# Substitutions in a minibinder against a MaoC-like domain-containing protein

The target is a MaoC-like domain-containing protein.

Target sequence: MTNQIDGIDDLEGRVGQHLGYSDWHTITPEQVQKFAEATGDFQWIHLDEERAKSGPFGTTIAHGYLTLSLAPMCMAEAFVIAGDVKMGVNYGANKLRFTAPVPVGANVRMGATLKEVSRFDGGAQYTAELVFEIEGSERPACVAECIYRAYT

Starting binder sequence: GNNGFAALGDPEFWKKFKKLVKKALKKYGDDSEKIAEEILEYLEENLDLSEEDAEKIERFIKRYAQKEYFFTDLMYGLMYGFDFDDPDFFDF

A model of the two together, with the target as the first chain:
Amino acid sequence: MTNQIDGIDDLEGRVGQHLGYSDWHTITPEQVQKFAEATGDFQWIHLDEERAKSGPFGTTIAHGYLTLSLAPMCMAEAFVIAGDVKMGVNYGANKLRFTAPVPVGANVRMGATLKEVSRFDGGAQYTAELVFEIEGSERPACVAECIYRAYT
Amino acid sequence: GNNGFAALGDPEFWKKFKKLVKKALKKYGDDSEKIAEEILEYLEENLDLSEEDAEKIERFIKRYAQKEYFFTDLMYGLMYGFDFDDPDFFDF
Repeated sequence: MTNQIDGIDDLEGRVGQHLGYSDWHTITPEQVQKFAEATGDFQWIHLDEERAKSGPFGTTIAHGYLTLSLAPMCMAEAFVIAGDVKMGVNYGANKLRFTAPVPVGANVRMGATLKEVSRFDGGAQYTAELVFEIEGSERPACVAECIYRAYT
Repeated sequence: GNNGFAALGDPEFWKKFKKLVKKALKKYGDDSEKIAEEILEYLEENLDLSEEDAEKIERFIKRYAQKEYFFTDLMYGLMYGFDFDDPDFFDF
């Protein structure tokens, strides 16, 4: 269920709160192949199932950046900022850690916690901690503190 | 041989290393110092570790060898070149 945030005033009132979860998404071999083609990262740990059996993880794993790149979709599933906000952009990140391997075929979801909101002329900047979870694991796949701008 | 960090690209390195780590955990139980000694001996023979990196890995093993995710954290940290002193990677 997508959490609705009623504009920037409501957003400011939620600092420190968890903003919700995305749906679970399966990381497919086809998705990983497409990401490799898009980025040029064809390392064997992502694509070569036979070599990966002997590798560090016993299976192929998703690119760490593929997991992070799910953030726009996952954020839209977790929460929406309604009201007079017209546009949101990815502005930056304060930190990013890829903290556990994501086996190809695993299910991943994202949770978001609102860390900070700062108003500026024409919108607001907000910082969210994004935690990508692997179904069945207590170790997150990725933890990022990402910065967004919402424009009115 | 010791070819800097080229071994990390070799599945045979990982196959042998995984066996060594599992054997050390079974053999030495909660003796984290002995576990660290055995793991580091192998890593130093196969990787061109700096003295600083070896000390960080030693502290990591002594601190986390008994934790549920130790094996995966060690493998992932080595493959990706993590700072083994950085709690942002290991304290969850």

Every structure and binding outcome described here is a computed prediction, not a measurement.

1. The starting binder serves as the reference for G9V and W14M. Its G9 makes a backbone hydrogen bond to target W44, while its W14, in helix 1, rests against target G55 and P56. Modelled in complex with the target, the variant seems a far weaker binder. It has no reliable pose, so its contacts cannot say which substitution is responsible, and neither is kept.

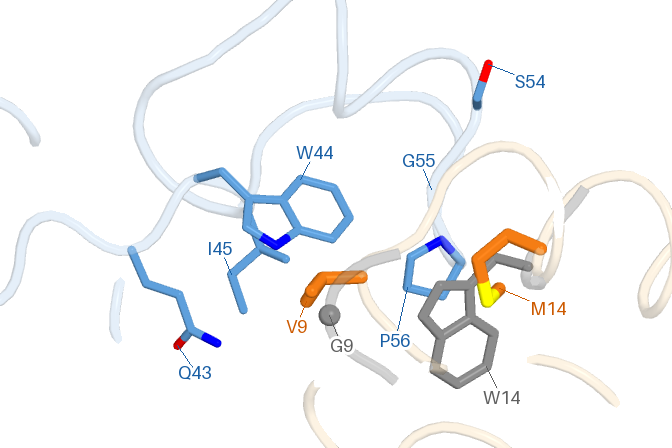
G9V and W14M, laid onto the reference pose near target W44, G55 and P56, with old side chains gray, new ones orange and target residues blue. Each close-up shows one of several predicted models, with close polar atoms joined by dashes; some don't hold up in repeat predictions, and the text doesn't count them.

2. E68D and D88S change two acidic loop residues. Binder E68 sits near the like-charged target E138, and binder D88 forms salt bridges with target K95 and R97. According to the structural model, the pair leaves binding about the same, so the reference stands. D68 has no lasting contact, and S88 hydrogen-bonds to target R97. Reduced repulsion may offset the lost salt bridges, or both changes may matter little.

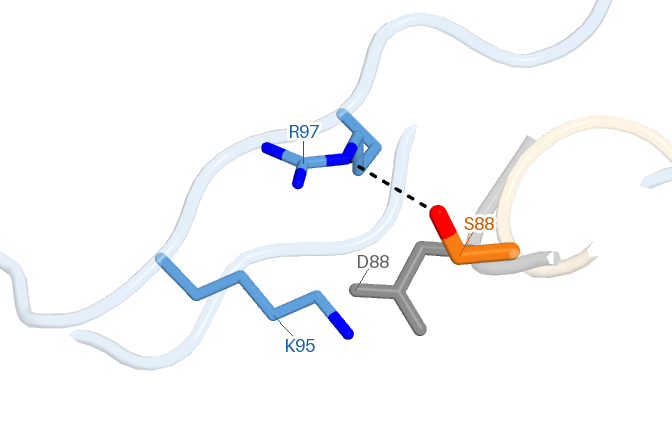
D88S beside target K95 and R97.

3. The binder is changed by Y69H, in a loop where the tyrosine lies against target E138 and R139 and hydrogen-bonds to the E138 backbone. Predicted binding is impaired, and the tyrosine stays. The variant cannot be placed confidently, but histidine plausibly lacks the reach of the longer side chain.

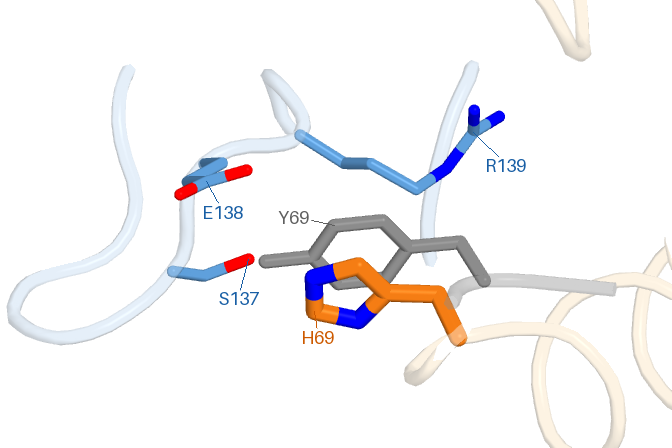
Y69H beside target S137, E138 and R139.

4. G9N gives a side chain to the loop glycine whose backbone bonds to target W44. Under this substitution, predicted binding is better, and the design becomes the reference. N9 hydrogen-bonds to target W44 and, through its backbone, to target R51. This extra polar anchoring probably explains the gain, even though binder Y69 loses its bond to the target E138 backbone.

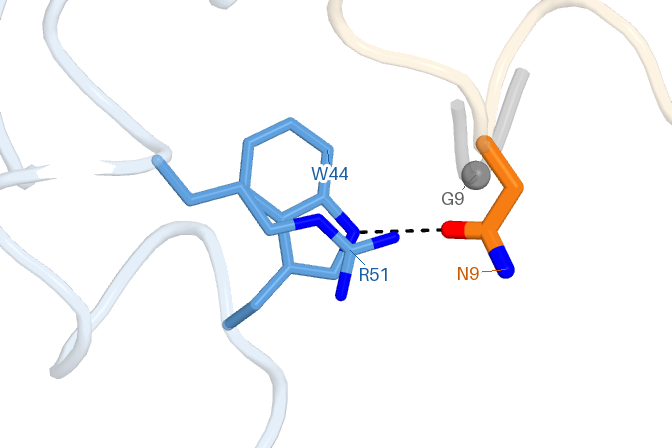
G9N with target W44 and R51.

5. P11W and K18H both alter helix 1. In the reference, P11 leans on target R51 and S54, while K18 touches target P56 and hydrogen-bonds to the backbone of target G55. Swap in both and the design ends up a much weaker binder in the prediction, so they are dropped. No dependable pose emerges. A bulky tryptophan may crowd the site, or histidine may miss the lysine's bond, but these are guesses.

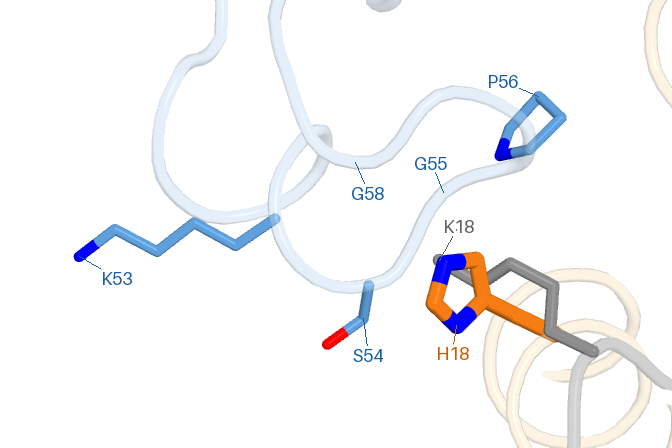
K18H near target S54, G55 and P56.

6. E68K reverses the charge next to target E138, and F82Q replaces a loop phenylalanine that only grazes target F98. The modelled variant appears to bind more strongly and becomes the reference. Q82 hydrogen-bonds to the target F98 backbone, K68 brushes target E138, and binder Y69 regains its packing and backbone bond there. Both the new polar contact and the removal of repulsion could help, and their effects cannot be separated.

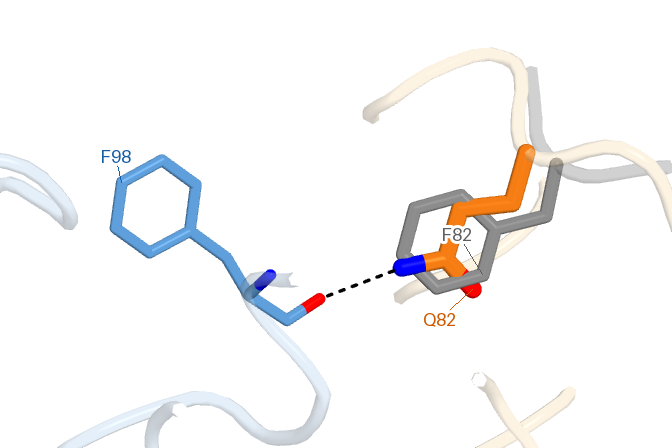
F82Q beside target F98.

7. Y69E replaces the tyrosine lying on target E138 and R139, while M75I changes a helix 4 methionine touching target P56 and F57. In the structural model, they sharply decrease binding, and neither is retained. E69 still touches target R139 but loses the hydrogen bond and brings negative charge close to target E138, a likely penalty. I75 keeps the methionine's partners, although binder K18, Y76 and M79 each lose some packing.

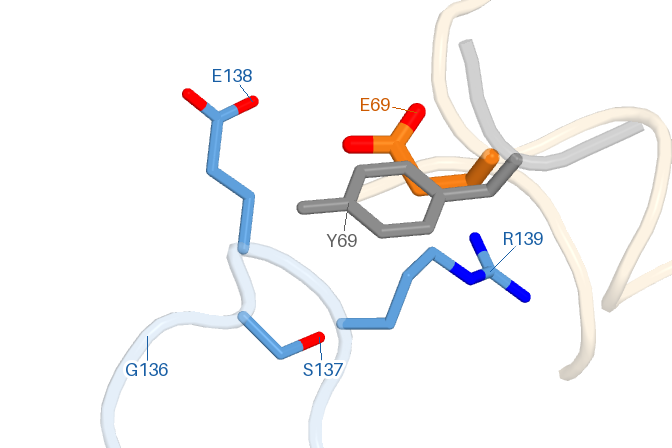
Y69E near target G136 through R139.

8. M75I, at target P56 and F57, is now paired with D86S, which replaces a loop aspartate salt-bridged to target R97. What follows for predicted binding is severe impairment, and the reference holds. I75 again keeps its partners, but S86 has no steady contact. The binder also loses the N9 bond to target W44 and the D88 bridge to target K95. Removing the charge may be costly, and so may placing a β-branched isoleucine in the helix.

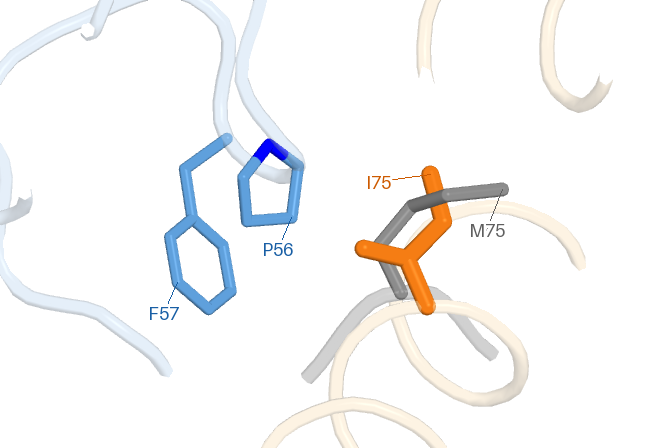
M75I against target P56 and F57.

9. Y80M and F89L replace two aromatic residues. Y80, in helix 4, only skims target I45, H46, F57 and I61, while the binder's loop residue F89 rests on target R97. With these substitutions, modelled binding is better, and both carry forward into the new reference. M80 makes no steady contact, L89 still rests on target R97, and binder M75 loses touch with target F57. These contacts do not explain the gain.

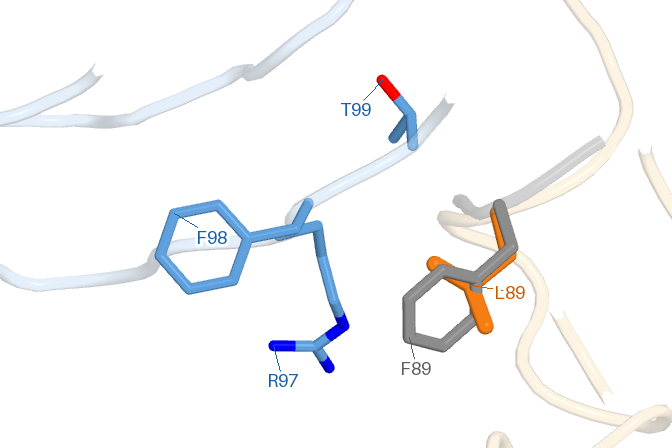
F89L near target R97, F98 and T99.

10. Y69N and M75A shorten the tyrosine at target E138 and R139 and the methionine on target P56. Swap them in and the design is expected to bind more weakly, so it is set aside. N69 hardly reaches target R139, and A75 only grazes target P56 and F57. Lost packing at either site, along with the missing tyrosine hydrogen bond, could account for the decline.

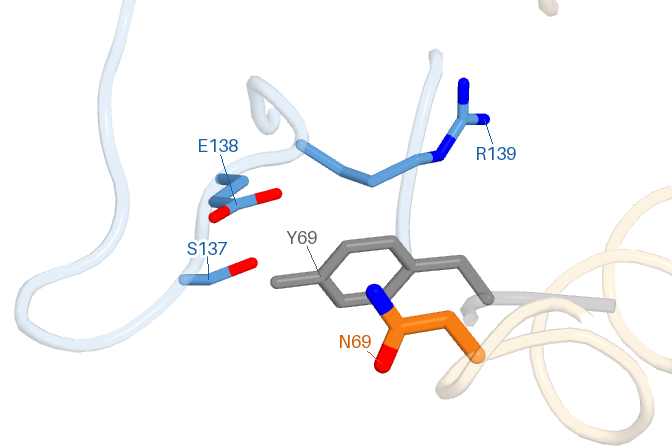
Y69N beside target S137, E138 and R139.

11. Y69E comes alone this time, replacing the ring that covers target E138 and R139. In the modelled complex it seems a weaker binder and is not kept. E69 holds on to target R139 but loses its contacts with target E138. A salt bridge from binder K68 to target E138, present in the current reference, also disappears. Together with the histidine and asparagine designs, this suggests the site prefers tyrosine's combination of a broad ring and a far-reaching hydroxyl.

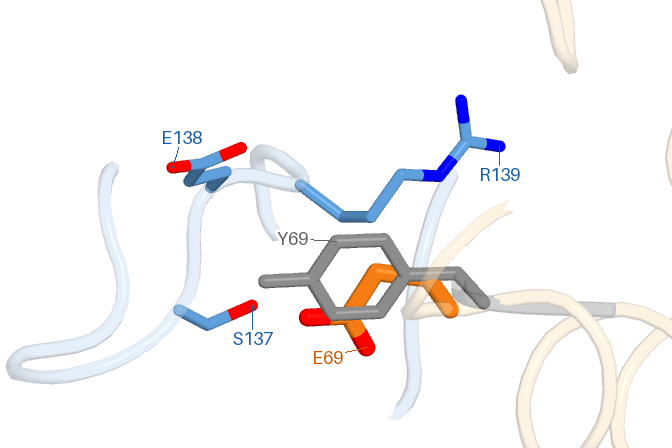
Y69E beside target S137, E138 and R139.

12. K68D replaces the lysine paired with target E138, and M79V shortens a helix 4 methionine spanning target I45, P56 and F57. According to the model, binding decreases, leaving the reference in place. D68 makes no stable contact, V79 no longer reaches target I45, and binder Y69 loses its hydrogen bond. Aspartate was tolerated in design 2, perhaps because it then replaced another acid and had no salt bridge to forfeit.

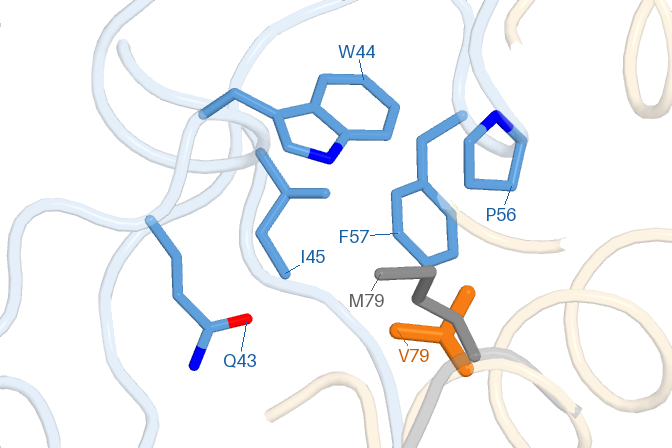
M79V near target I45, P56 and F57.

13. The binder is changed by W14F, over target G55 and P56, and M79S, over target I45, P56 and F57. The predicted result is a large loss of binding, and both are discarded. F14 keeps the same partners with a smaller ring, while S79 loses target I45. Thinner hydrophobic coverage around target P56 is a plausible cause, to which either substitution could contribute.

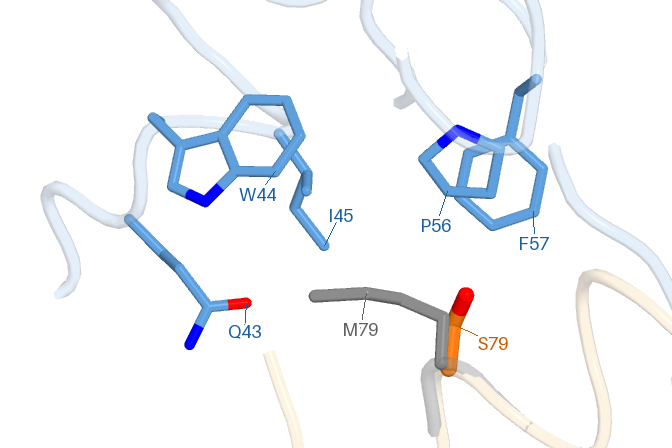
M79S near target I45, P56 and F57.

14. W14M and K15V alter neighbors in helix 1: the tryptophan on target G55 and P56, and a lysine that just brushes target S54. Under this pair, computed binding is far worse, and the reference is unchanged. M14 touches only target P56, V15 has no lasting contact, and binder P11 and M79 lose some packing. The missing indole ring is the likelier cause, though it is not isolated here.

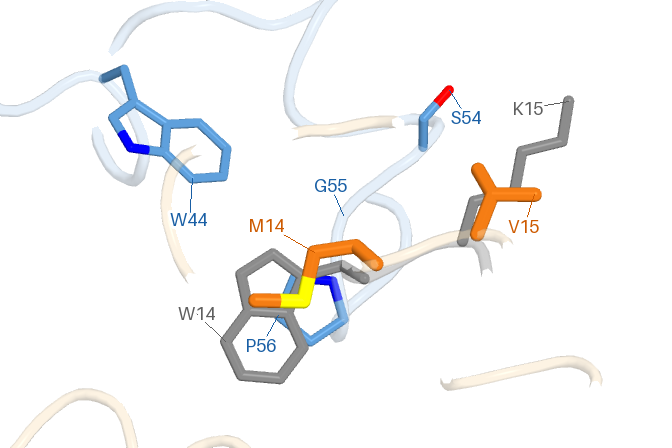
W14M and K15V near target W44, S54, G55 and P56.

15. W14Y alone puts a different aromatic residue where the tryptophan meets target G55 and P56. Swap it in and the design ends up a far weaker binder in the model, so tryptophan stays. Y14 keeps both partners, but binder P11, K18 and K68 lose contacts with target R51, P56 and E138, respectively. The larger indole may help seat the whole binder, which would fit the poor showing of every design that replaces it.

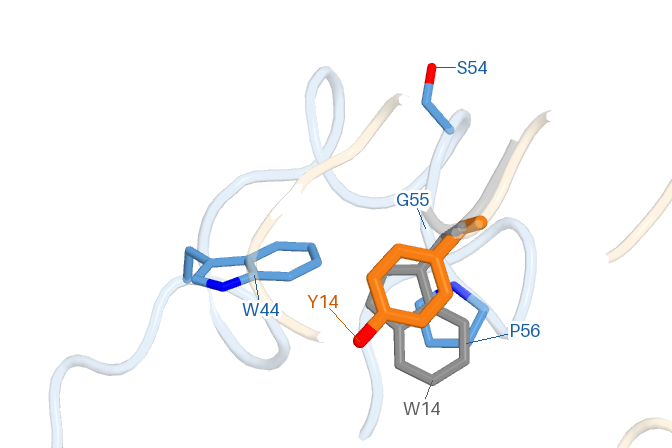
W14Y near target W44, S54, G55 and P56.

The best overall is design 9, which carries G9N, E68K, Y80M, F82Q and F89L. It is predicted to bind far better than the starting binder, with a confidently modelled interface.

Final binder sequence: GNNGFAALNDPEFWKKFKKLVKKALKKYGDDSEKIAEEILEYLEENLDLSEEDAEKIERFIKRYAQKKYFFTDLMYGLMMGQDFDDPDLFDF

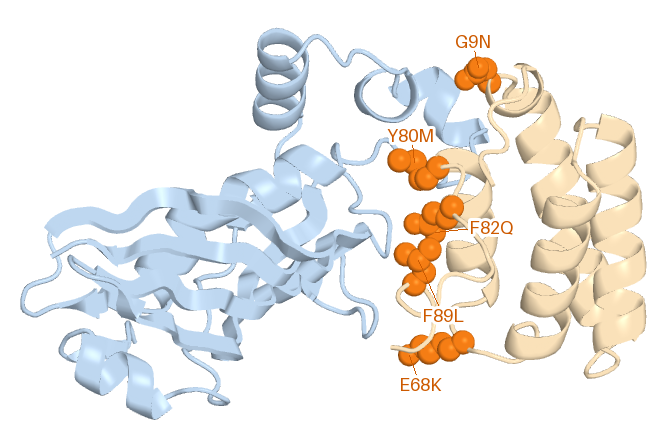
The final complex, with the target pale blue, the binder pale orange and side chains that differ from the start as orange spheres.

The predictions favor generous packing around the target's G55, P56 and F57 loop, with tryptophan at binder position 14 and, less certainly, methionines at 75 and 79. Binder P11 and K18 sit alongside, and binder Y76 stretches from target F57 to target F98 through P101, though it is never varied. They also favor well-placed hydrogen bonds: asparagine at 9 for target W44 and R51, tyrosine at 69 for the target E138 backbone, and possibly glutamine at 82 for the target F98 backbone.

The favored design matches the target's charges, with lysine at 68 facing target E138, aspartate at 73 facing target R139, and aspartates at 86 and 88 by the target's K95 and R97 patch. Binder positions 80 and 89 need not be aromatic. The models argue most clearly against replacing binder W14 or Y69. They also suggest avoiding shorter side chains at 79 and negative charge beside target E138.